Engineer: The target is a DUF1059 domain-containing protein from Rhizobiaceae.

Target sequence: MSRQYIDCREFPSEMKCTIAISADTTEELVNAAVQHAVSVHGEHDTPAFRQEIKKAIHKMEPSRNVA

Starting antibody Fv: VH: EVQLVESGGGLVQPGGSLRLSCAASGFLFYVWDMNWVRQAPGKGLEWVGEIERESYGGTTHYAESVKGRFTISRDDSKNSLYLQMNSLKTEDTAVYYCARTFKYYTRGHLRNSGFDPWGQGTTVTVSS VL: DIVMTQTPLSLSVTPGQPASISCKSSQSLVDSNGHTYLNWVLQKPGQSPQRLIYEVSNRSSGVPDRFSGSGSGTDFTLKISRVEAEDVGVYYCMQVLGLPTFGQGTKLEIK

Predicted structure:
């Protein structure tokens, strides 16, 4: 089962948000990321925004930590 | 590396058409508003138009000097921005830049921190 | 359209000396929430433009702290505390309150 995450640094903002949110399920991740975006950034929780968040999900893979 | 690379410039006669492309890489293109800006030889910068990210409506806006002749579009699946230029005039001769807009909500208000980054430009010459 | 007027249009500065560029807008750049949408853009010789300052006084990432912006309402200033050779280029003020417009540009040269 792949761990999933969203990285705030990939979205437009000059607030310098460095938060990453991870979860095992897409539903949990999208809900948490949207709540963060609304409460911290003042985004609007709309179907279009939720789809945008969902498309920004990354999967954590063992090879991503090469170093 | 966040990069914008314009292409499609060239020599065209007055009344002709040309389509510019801007290829984006290194960032999530579909969450950003995009702009076109031009610079005539030896002159300053002139905003041409914008296209908003789809989740904010995908609306386009144009400078009066190009309205009705130029059309901005984007293809988020290809990370690409386009400028369709019709009915070209000699005064459209310029280097054309694409630029990414820092437009975002903060505390429920839409803010704009200008353009970052800019592409390297593509040259359009309209001459008979 | 909001008209942006820069002075001077050309500036020649001895290395190590300060430089100051003025920008005036035809109307206030302050929105209803108190944010002021004035940017500074630098175009170095042979290069594309780059964002230097946003919202009057905030430096973009990588911009040295010798660059500072100030001003309010309709009157704005970009200052370089100590000009270096790499600072040559054309500086534009730019507003993004409405449809974006630029000043005429100020060419900075080293003498």
């Amino acid at each position: 089962m792949s761990r999933q995450y969203i990285d705030c640094r990939e979205f437009p903002s000059e607030m310098k948000c460095t938060i990453a949110i991870s979860a095992d399920t897409t539903e949990e991740l999208v809900n948490a990321a949207v709540q963060h975006a609304v409460s911290v950034h003042g985004e609007h929780d709309t179907p279009a925004f939720r789809q945008e968040i969902k498309k920004a999900i990354h999967k954590m893979e063992p090879s991503r930590n090469v170093a | 590396e966040v990069q914008l690379v314009e292409s499609g410039g060239g020599l065209v006669q007055p009344g002709g058409s040309l389509r510019l492309s801007c290829a984006a890489s290194g960032f999530l293109f579909y969450v950003w508003d995009m702009n076109w800006v031009r610079q005539a030889p030896g002159k300053g910068l002139e905003w041409v138009g914008e296209i908003e990210r789809e989740s904010y409506g995908g609306t386009t806006h144009y400078a009066e000097s190009v309205k009705g002749r130029f059309t901005i579009s984007r293809d988020d699946s290809k990370n690409s921005l386009y400028l369709q230029m019709n009915s070209l005039k000699t005064e459209d001769t310029a280097v054309y830049y694409c630029a990414r807009t820092f437009k975002y909500y903060t505390r429920g208000h839409l803010r704009n921190s200008g353009f970052d980054p800019w592409g390297q430009g593509t040259t359009v010459t309209v001459s008979s | 359209d909001i008209v942006m007027t820069q002075t001077p249009l050309s500036l020649s500065v001895t290395p190590g000396q300060p430089a100051s560029i003025s920008c005036k807008s035809s109307q206030s750049l302050v929105d209803s929430n108190g944010h002021t949408y004035l940017n500074w853009v630098l175009q170095k010789p042979g290069q594309s433009p780059q964002r230097l300052i946003y919202e009057v006084s905030n430096r973009s990432s990588g911009v040295p702290d010798r660059f500072s912006g100030s001003g309010s309402g309709t009157d704005f200033t970009l200052k370089i505390s100590r000009v270096e050779a790499e600072d040559v280029g054309v500086y534009y003020c730019m507003q993004v309150l409405g449809l974006p417009t630029f000043g005429q540009g100020t060419k900075l040269e080293i003498k």

Analyst: Every structure and binding effect here is a computer prediction, not a measurement.

Engineer: Numbering sequentially along the heavy chain (HC) and light chain (LC), the first trial combines HC Tyr104 to Glu with LC Tyr54 to Trp. HC Tyr104 rests against target Pro12, Ser13 and Glu14, while LC Tyr54 touches and hydrogen-bonds to that same Glu14. What happens?

Analyst: The predicted effect is strongly negative, so the starting design remains the current lead. No reliable bound arrangement emerges. Placing a carboxylate near target Glu14 while removing a hydroxyl that bonds to it is plausibly costly, but the two substitutions cannot be judged separately.

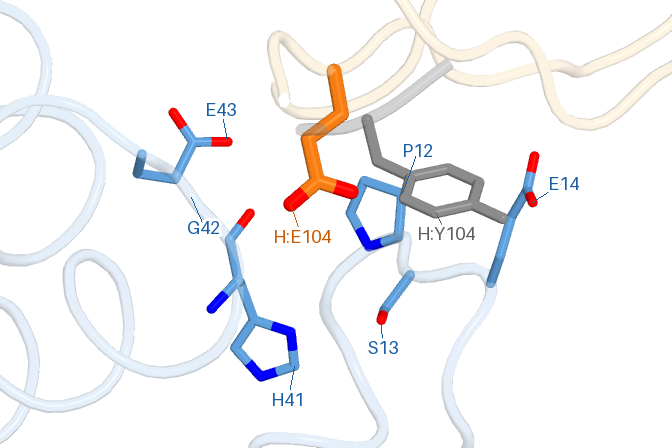
HC Tyr104 to Glu, with the old side chain in gray, the new one in orange, and target residues including Pro12, Ser13 and Glu14 in blue. Throughout, dashed lines are the polar contacts of just the one model drawn; the description keeps to bonds found in a majority of the models.

Engineer: What about HC Thr106 to Asp? The threonine's backbone hydrogen-bonds to the backbone of target His41.

Analyst: This design is more likely to bind, by the model, and becomes the current lead. The aspartate keeps the backbone bond and adds contact with target Met15. That extra packing may explain the gain, since the new charge forms no salt bridge with the target.

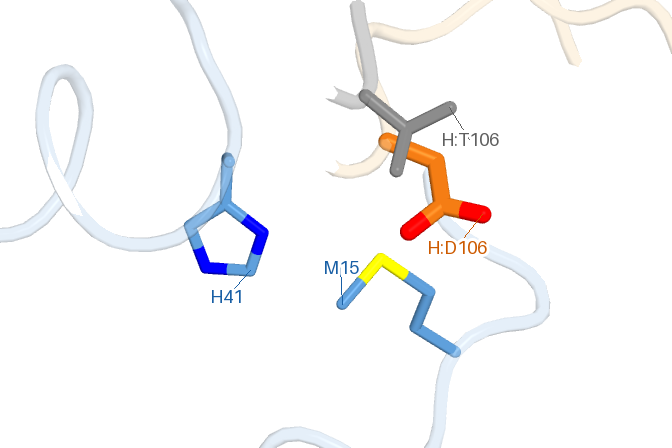
HC Thr106 to Asp beside target Met15 and His41.

Engineer: HC Leu28 lies against target Glu10. How does HC Leu28 to Arg fare?

Analyst: It is predicted to weaken binding greatly, and leucine stays. Arginine might seem a natural partner for glutamate, but the model cannot place this antibody with confidence. The site may prefer compact nonpolar packing to a long, charged side chain.

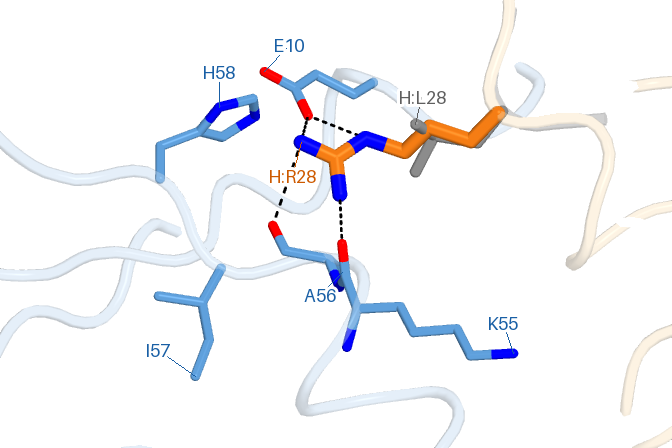
HC Leu28 to Arg near target Glu10, Lys55, Ala56 and His58.

Engineer: Next is HC Glu52 to Lys. This antibody glutamate has no consistent contact with the target.

Analyst: The variant is far less likely to bind, by the model, and is dropped. It has no dependable docking position, so contacts cannot explain the loss. Reversing the charge might disturb the loop that carries HC Arg53, Ser55 and Tyr56 to the target.

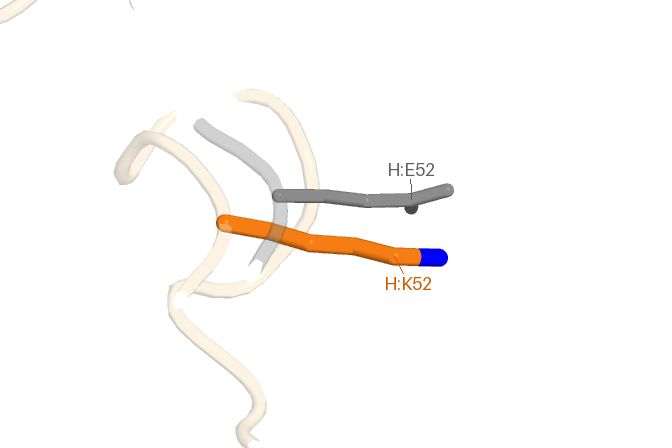
HC Glu52 to Lys, with no target residue close enough to be drawn.

Engineer: And HC Tyr104 to Thr alone, replacing the ring that lies along target Pro12, Ser13 and Glu14?

Analyst: Predicted binding weakens sharply, so tyrosine is retained. The complex is too uncertain to read contacts from. Both glutamate and threonine lack the broad aromatic face, which suggests that this target loop needs a ring to lie against.

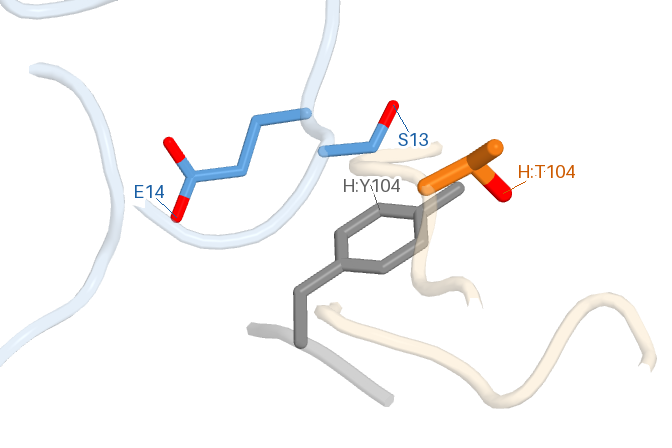
HC Tyr104 to Thr near target Ser13 and Glu14, with the old binder overlaid on the new pose.

Engineer: This trial pairs HC Tyr30 to His with HC Phe102 to Tyr. HC Tyr30 hydrogen-bonds to the backbone of target Glu52, Lys55 and Ala56 and leans on Glu52 and Lys55. HC Phe102 touches target Ser13 and Glu14.

Analyst: The predicted effect is positive, and both substitutions enter the current lead. HC His30 keeps the bond to the target Glu52 backbone and fits against Glu52, Lys55 and Ala56, while HC Tyr102 has the same partners as before. HC Leu28 gains contact with target Ala56, though HC Arg53 loses its salt bridge to target Glu52. A smaller polar ring may sit better against this helix, but neither substitution can take the credit alone.

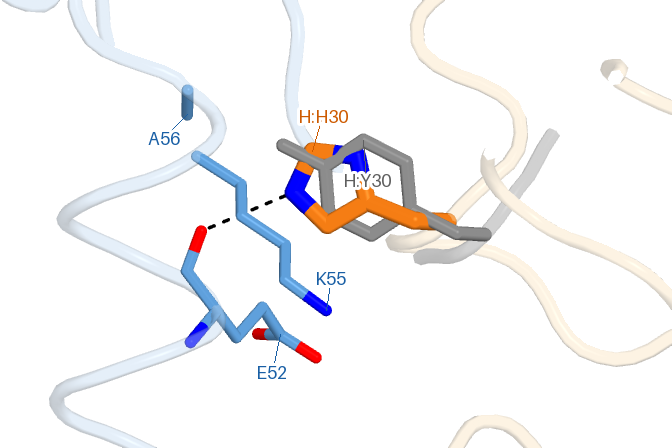
HC Tyr30 to His against target Glu52, Lys55 and Ala56.

Engineer: HC Tyr56 hydrogen-bonds to target Glu43. What does HC Tyr56 to Arg do?

Analyst: It is predicted to weaken binding and is not kept. The new arginine finds no lasting partner on the target. HC Arg53 gains salt bridges to target Glu43 and Glu52, but HC Leu28, Tyr102 and Tyr104 each lose some packing. A rigid ring probably positions a hydrogen-bond donor better here than a flexible chain does.

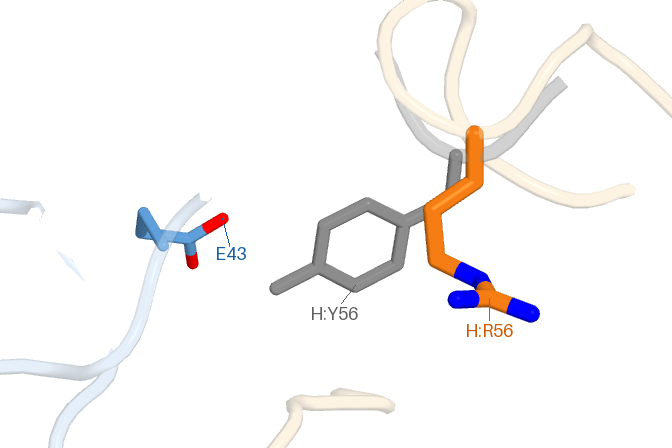
HC Tyr56 to Arg beside target Glu43.

Engineer: How about HC His30 to Phe? The histidine bonds to the target Glu52 backbone and touches Glu52, Lys55 and Ala56.

Analyst: By the model, binding becomes much less likely, so histidine stays. The antibody shifts, and the phenyl ring meets target Phe49, Glu52 and Ile53. HC Val31 and Ser55 lose their hold on target Glu52, while HC Arg53 and Ser55 engage target Glu43. Phenylalanine has no side-chain donor, and its preference for nonpolar neighbors may pull the interface out of register.

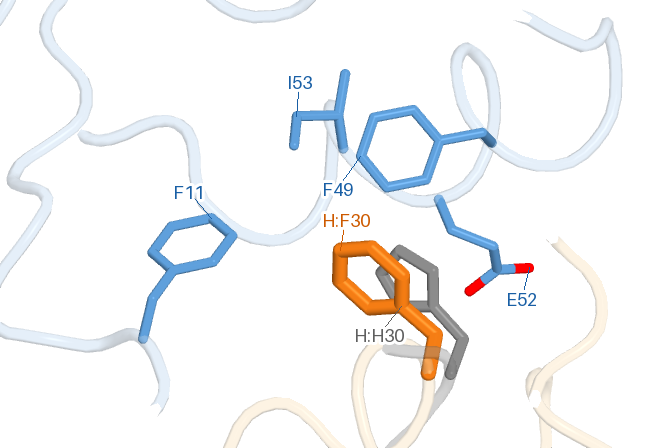
HC His30 to Phe among target Phe11, Phe49, Glu52 and Ile53, with the old binder overlaid on the new pose.

Engineer: HC Tyr105 covers target Gly42, Glu43 and His44. What follows from HC Tyr105 to Thr?

Analyst: The predicted effect is negative, leaving the current lead as it is. Threonine still touches target Gly42 and Glu43 and adds a hydrogen bond to Glu43, and HC Arg53 regains its salt bridge to target Glu52. However, threonine does not reach target His44, so the ring's coverage seems to be worth more than the added polar contacts.

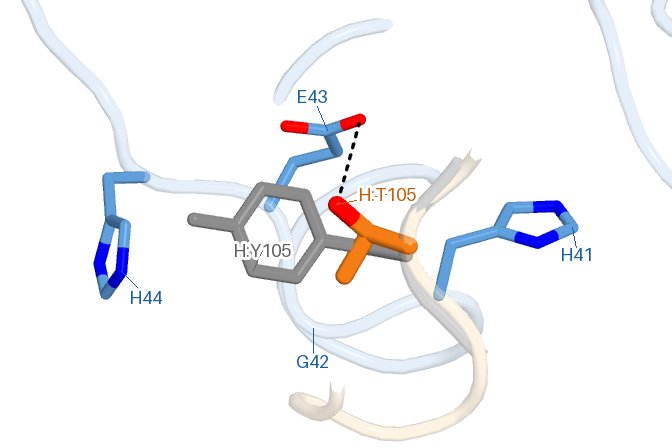
HC Tyr105 to Thr alongside target His41, Gly42, Glu43 and His44.

Engineer: What of HC Arg111 to Gln, where the arginine makes no persistent target contact?

Analyst: Predicted binding is essentially unchanged, and the current lead keeps arginine. Glutamine does not engage the target either, so this charge appears to matter little.

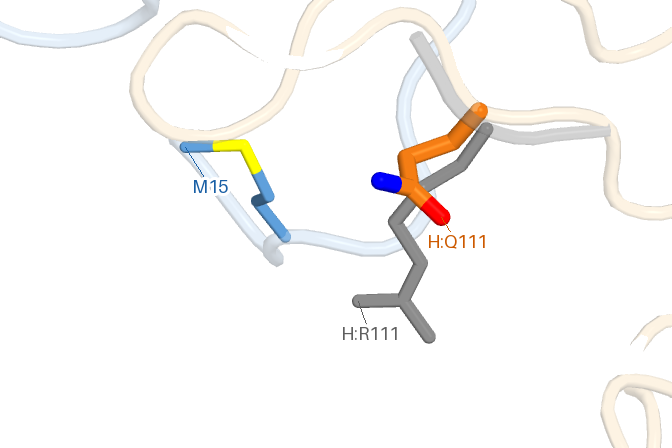
HC Arg111 to Gln, shown with target Met15.

Engineer: HC Lys103 only grazes target Pro12. What happens with HC Lys103 to Tyr?

Analyst: The model predicts much weaker binding, and the substitution is set aside. No trustworthy complex results. Losing so slight a contact hardly explains that, but the antibody loop may need a flexible or positively charged residue here.

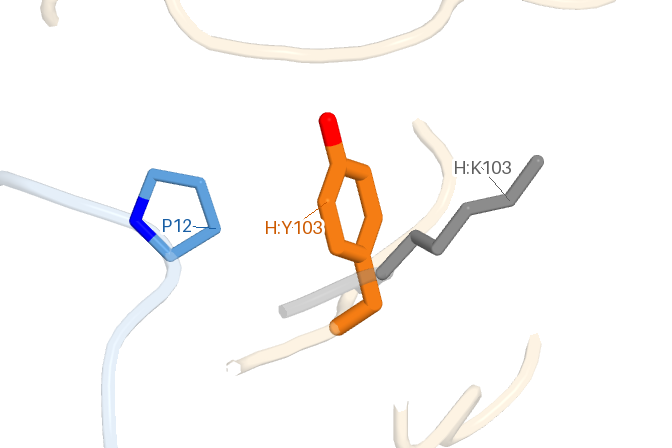
HC Lys103 to Tyr near target Pro12, with the old binder overlaid on the new pose.

Engineer: Next is HC Trp32 to Val. The tryptophan sits against target Pro12.

Analyst: This variant is less likely to bind, by the model, so tryptophan remains. Valine scarcely reaches the proline. HC Arg100 picks up contact with it, but HC Val31 loses it and HC Tyr102 leaves target Glu14, among other rearrangements. Proline packs well on aromatic faces, which a small branched side chain probably cannot replace.

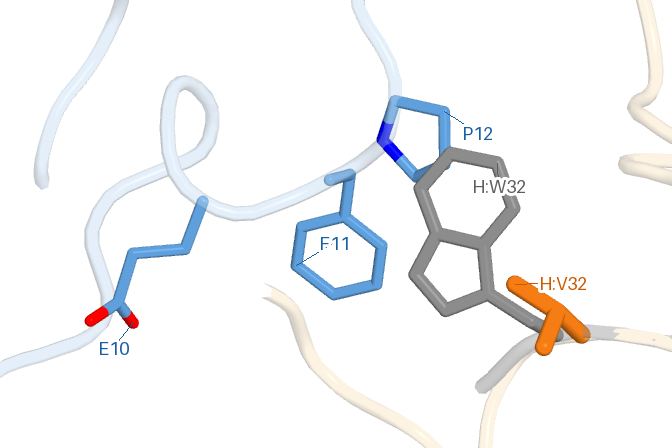
HC Trp32 to Val beside target Glu10, Phe11 and Pro12.

Engineer: And HC His30 to Trp, where histidine lies on target Glu52, Lys55 and Ala56 and bonds to the Glu52 backbone?

Analyst: The predicted effect is large and negative, and histidine is kept. Tryptophan touches target Glu52 and Lys55 but loses the backbone bond and the Ala56 contact. It carries a donor, yet its bulk may keep that donor from lining up with the helix.

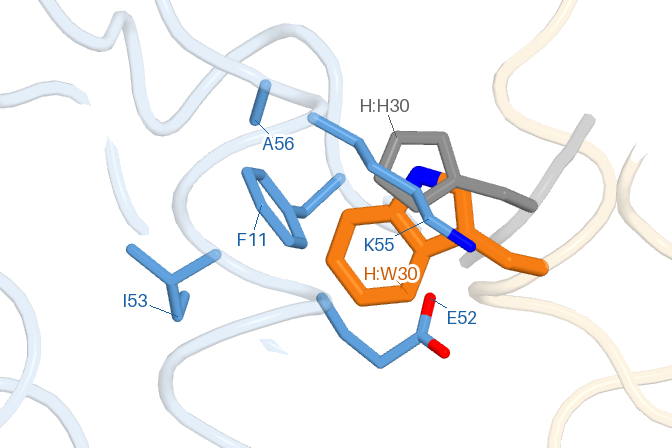
HC His30 to Trp with target Phe11, Glu52, Ile53, Lys55 and Ala56.

Engineer: What about HC Lys103 to Arg, again replacing the lysine that brushes target Pro12?

Analyst: It is predicted to strengthen binding and joins the current lead. Arginine itself still only brushes the proline. The gains appear elsewhere: HC Arg53 forms salt bridges with target Glu43 and Glu52, and HC Tyr105 hydrogen-bonds to target His44. Together with the tyrosine result, this suggests that a long cationic side chain helps indirectly, perhaps by shaping the binding loops.

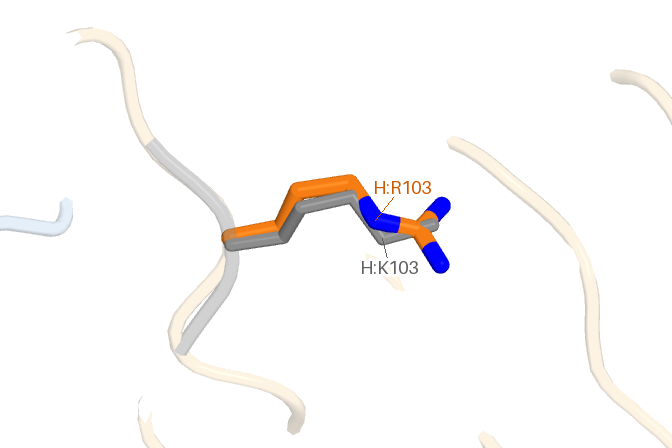
HC Lys103 to Arg, with no target residue near enough to be drawn.

Engineer: This trial combines HC His30 to Phe with HC Asp106 to Leu. The histidine has its backbone bond and packing on the target helix around Glu52, and the aspartate touches target Met15.

Analyst: The pair is far less likely to bind, by the model, and neither is adopted. The antibody shifts again, with phenylalanine among target Phe11, Phe49, Glu52 and Ile53. Leucine leaves target Met15 and just skims Val40, while HC Val31, Arg53 and Ser55 lose interactions with target Glu52. Phenylalanine alone already gives a large predicted loss, so leucine's share is unknown.

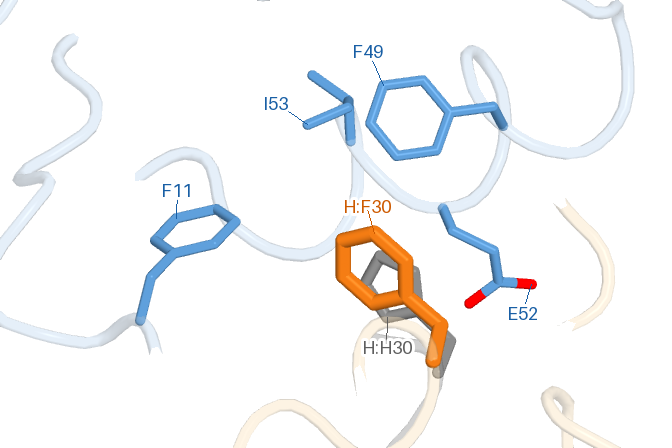
HC His30 to Phe near target Phe11, Phe49, Glu52 and Ile53, with the old binder superimposed on the new pose.

Engineer: How do HC Val31 to Glu and HC Tyr105 to Asn fare together? The valine nestles against target Phe11, Pro12 and Glu52. The tyrosine spans target Gly42 through His44 and hydrogen-bonds to His44.

Analyst: They are predicted to weaken binding severely, so the current lead stands. There is no convincing bound structure. Glutamate would bring charge into a partly nonpolar patch beside target Glu52, and asparagine, like threonine, may cover too little of the target loop. Either or both could be responsible.

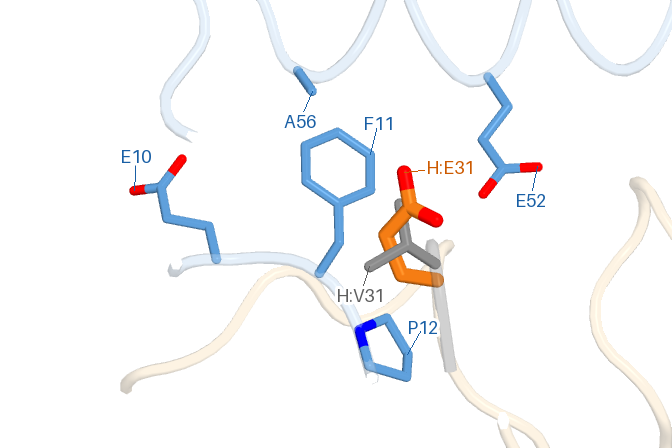
HC Val31 to Glu among target Glu10, Phe11, Pro12, Glu52 and Ala56.

Engineer: Which design is best overall?

Analyst: The one carrying HC Tyr30 to His, HC Phe102 to Tyr, HC Lys103 to Arg and HC Thr106 to Asp. By the model, it is far more likely to bind than the start, and its interface is predicted with confidence.

Its sequence: VH: EVQLVESGGGLVQPGGSLRLSCAASGFLFHVWDMNWVRQAPGKGLEWVGEIERESYGGTTHYAESVKGRFTISRDDSKNSLYLQMNSLKTEDTAVYYCARTYRYYDRGHLRNSGFDPWGQGTTVTVSS VL: DIVMTQTPLSLSVTPGQPASISCKSSQSLVDSNGHTYLNWVLQKPGQSPQRLIYEVSNRSSGVPDRFSGSGSGTDFTLKISRVEAEDVGVYYCMQVLGLPTFGQGTKLEIK

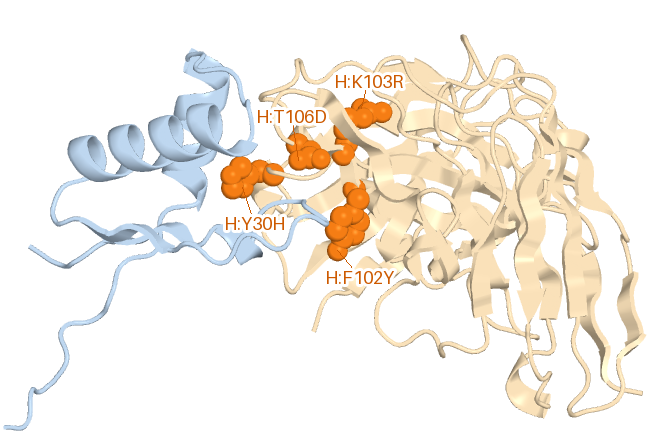
The whole final complex, with the target in pale blue, the binder in pale orange, and side chains that differ from the start as orange spheres.

Engineer: What does this target want from a binder?

Analyst: The predictions favor aromatic rings against its loops: HC Trp32 on target Pro12, HC Tyr104 along target Pro12 through Met15, HC Tyr105 across target Gly42 through His44, and HC Tyr56 bonding to target Glu43. Against the helix, they favor a compact hydrogen-bonding ring, HC His30, flanked by nonpolar HC Leu28 and probably HC Val31. They also prefer HC Asp106 beside target Met15, and HC Arg103 as indirect support.

In the modelled complex, HC Arg53 and Ser55 hold target Glu52, HC Tyr102 and LC Arg51 and Tyr54 meet target Glu14, and the backbone of HC Arg107 and Gly108 bonds to target His41.

The predictions argue against replacing the loop-facing rings with small side chains, swapping HC His30 for Phe or Trp, or introducing arginine merely because a target glutamate is near. They also disfavor reversing the charge of HC Glu52 or putting tyrosine at HC position 103, even though those positions have little direct contact with the target.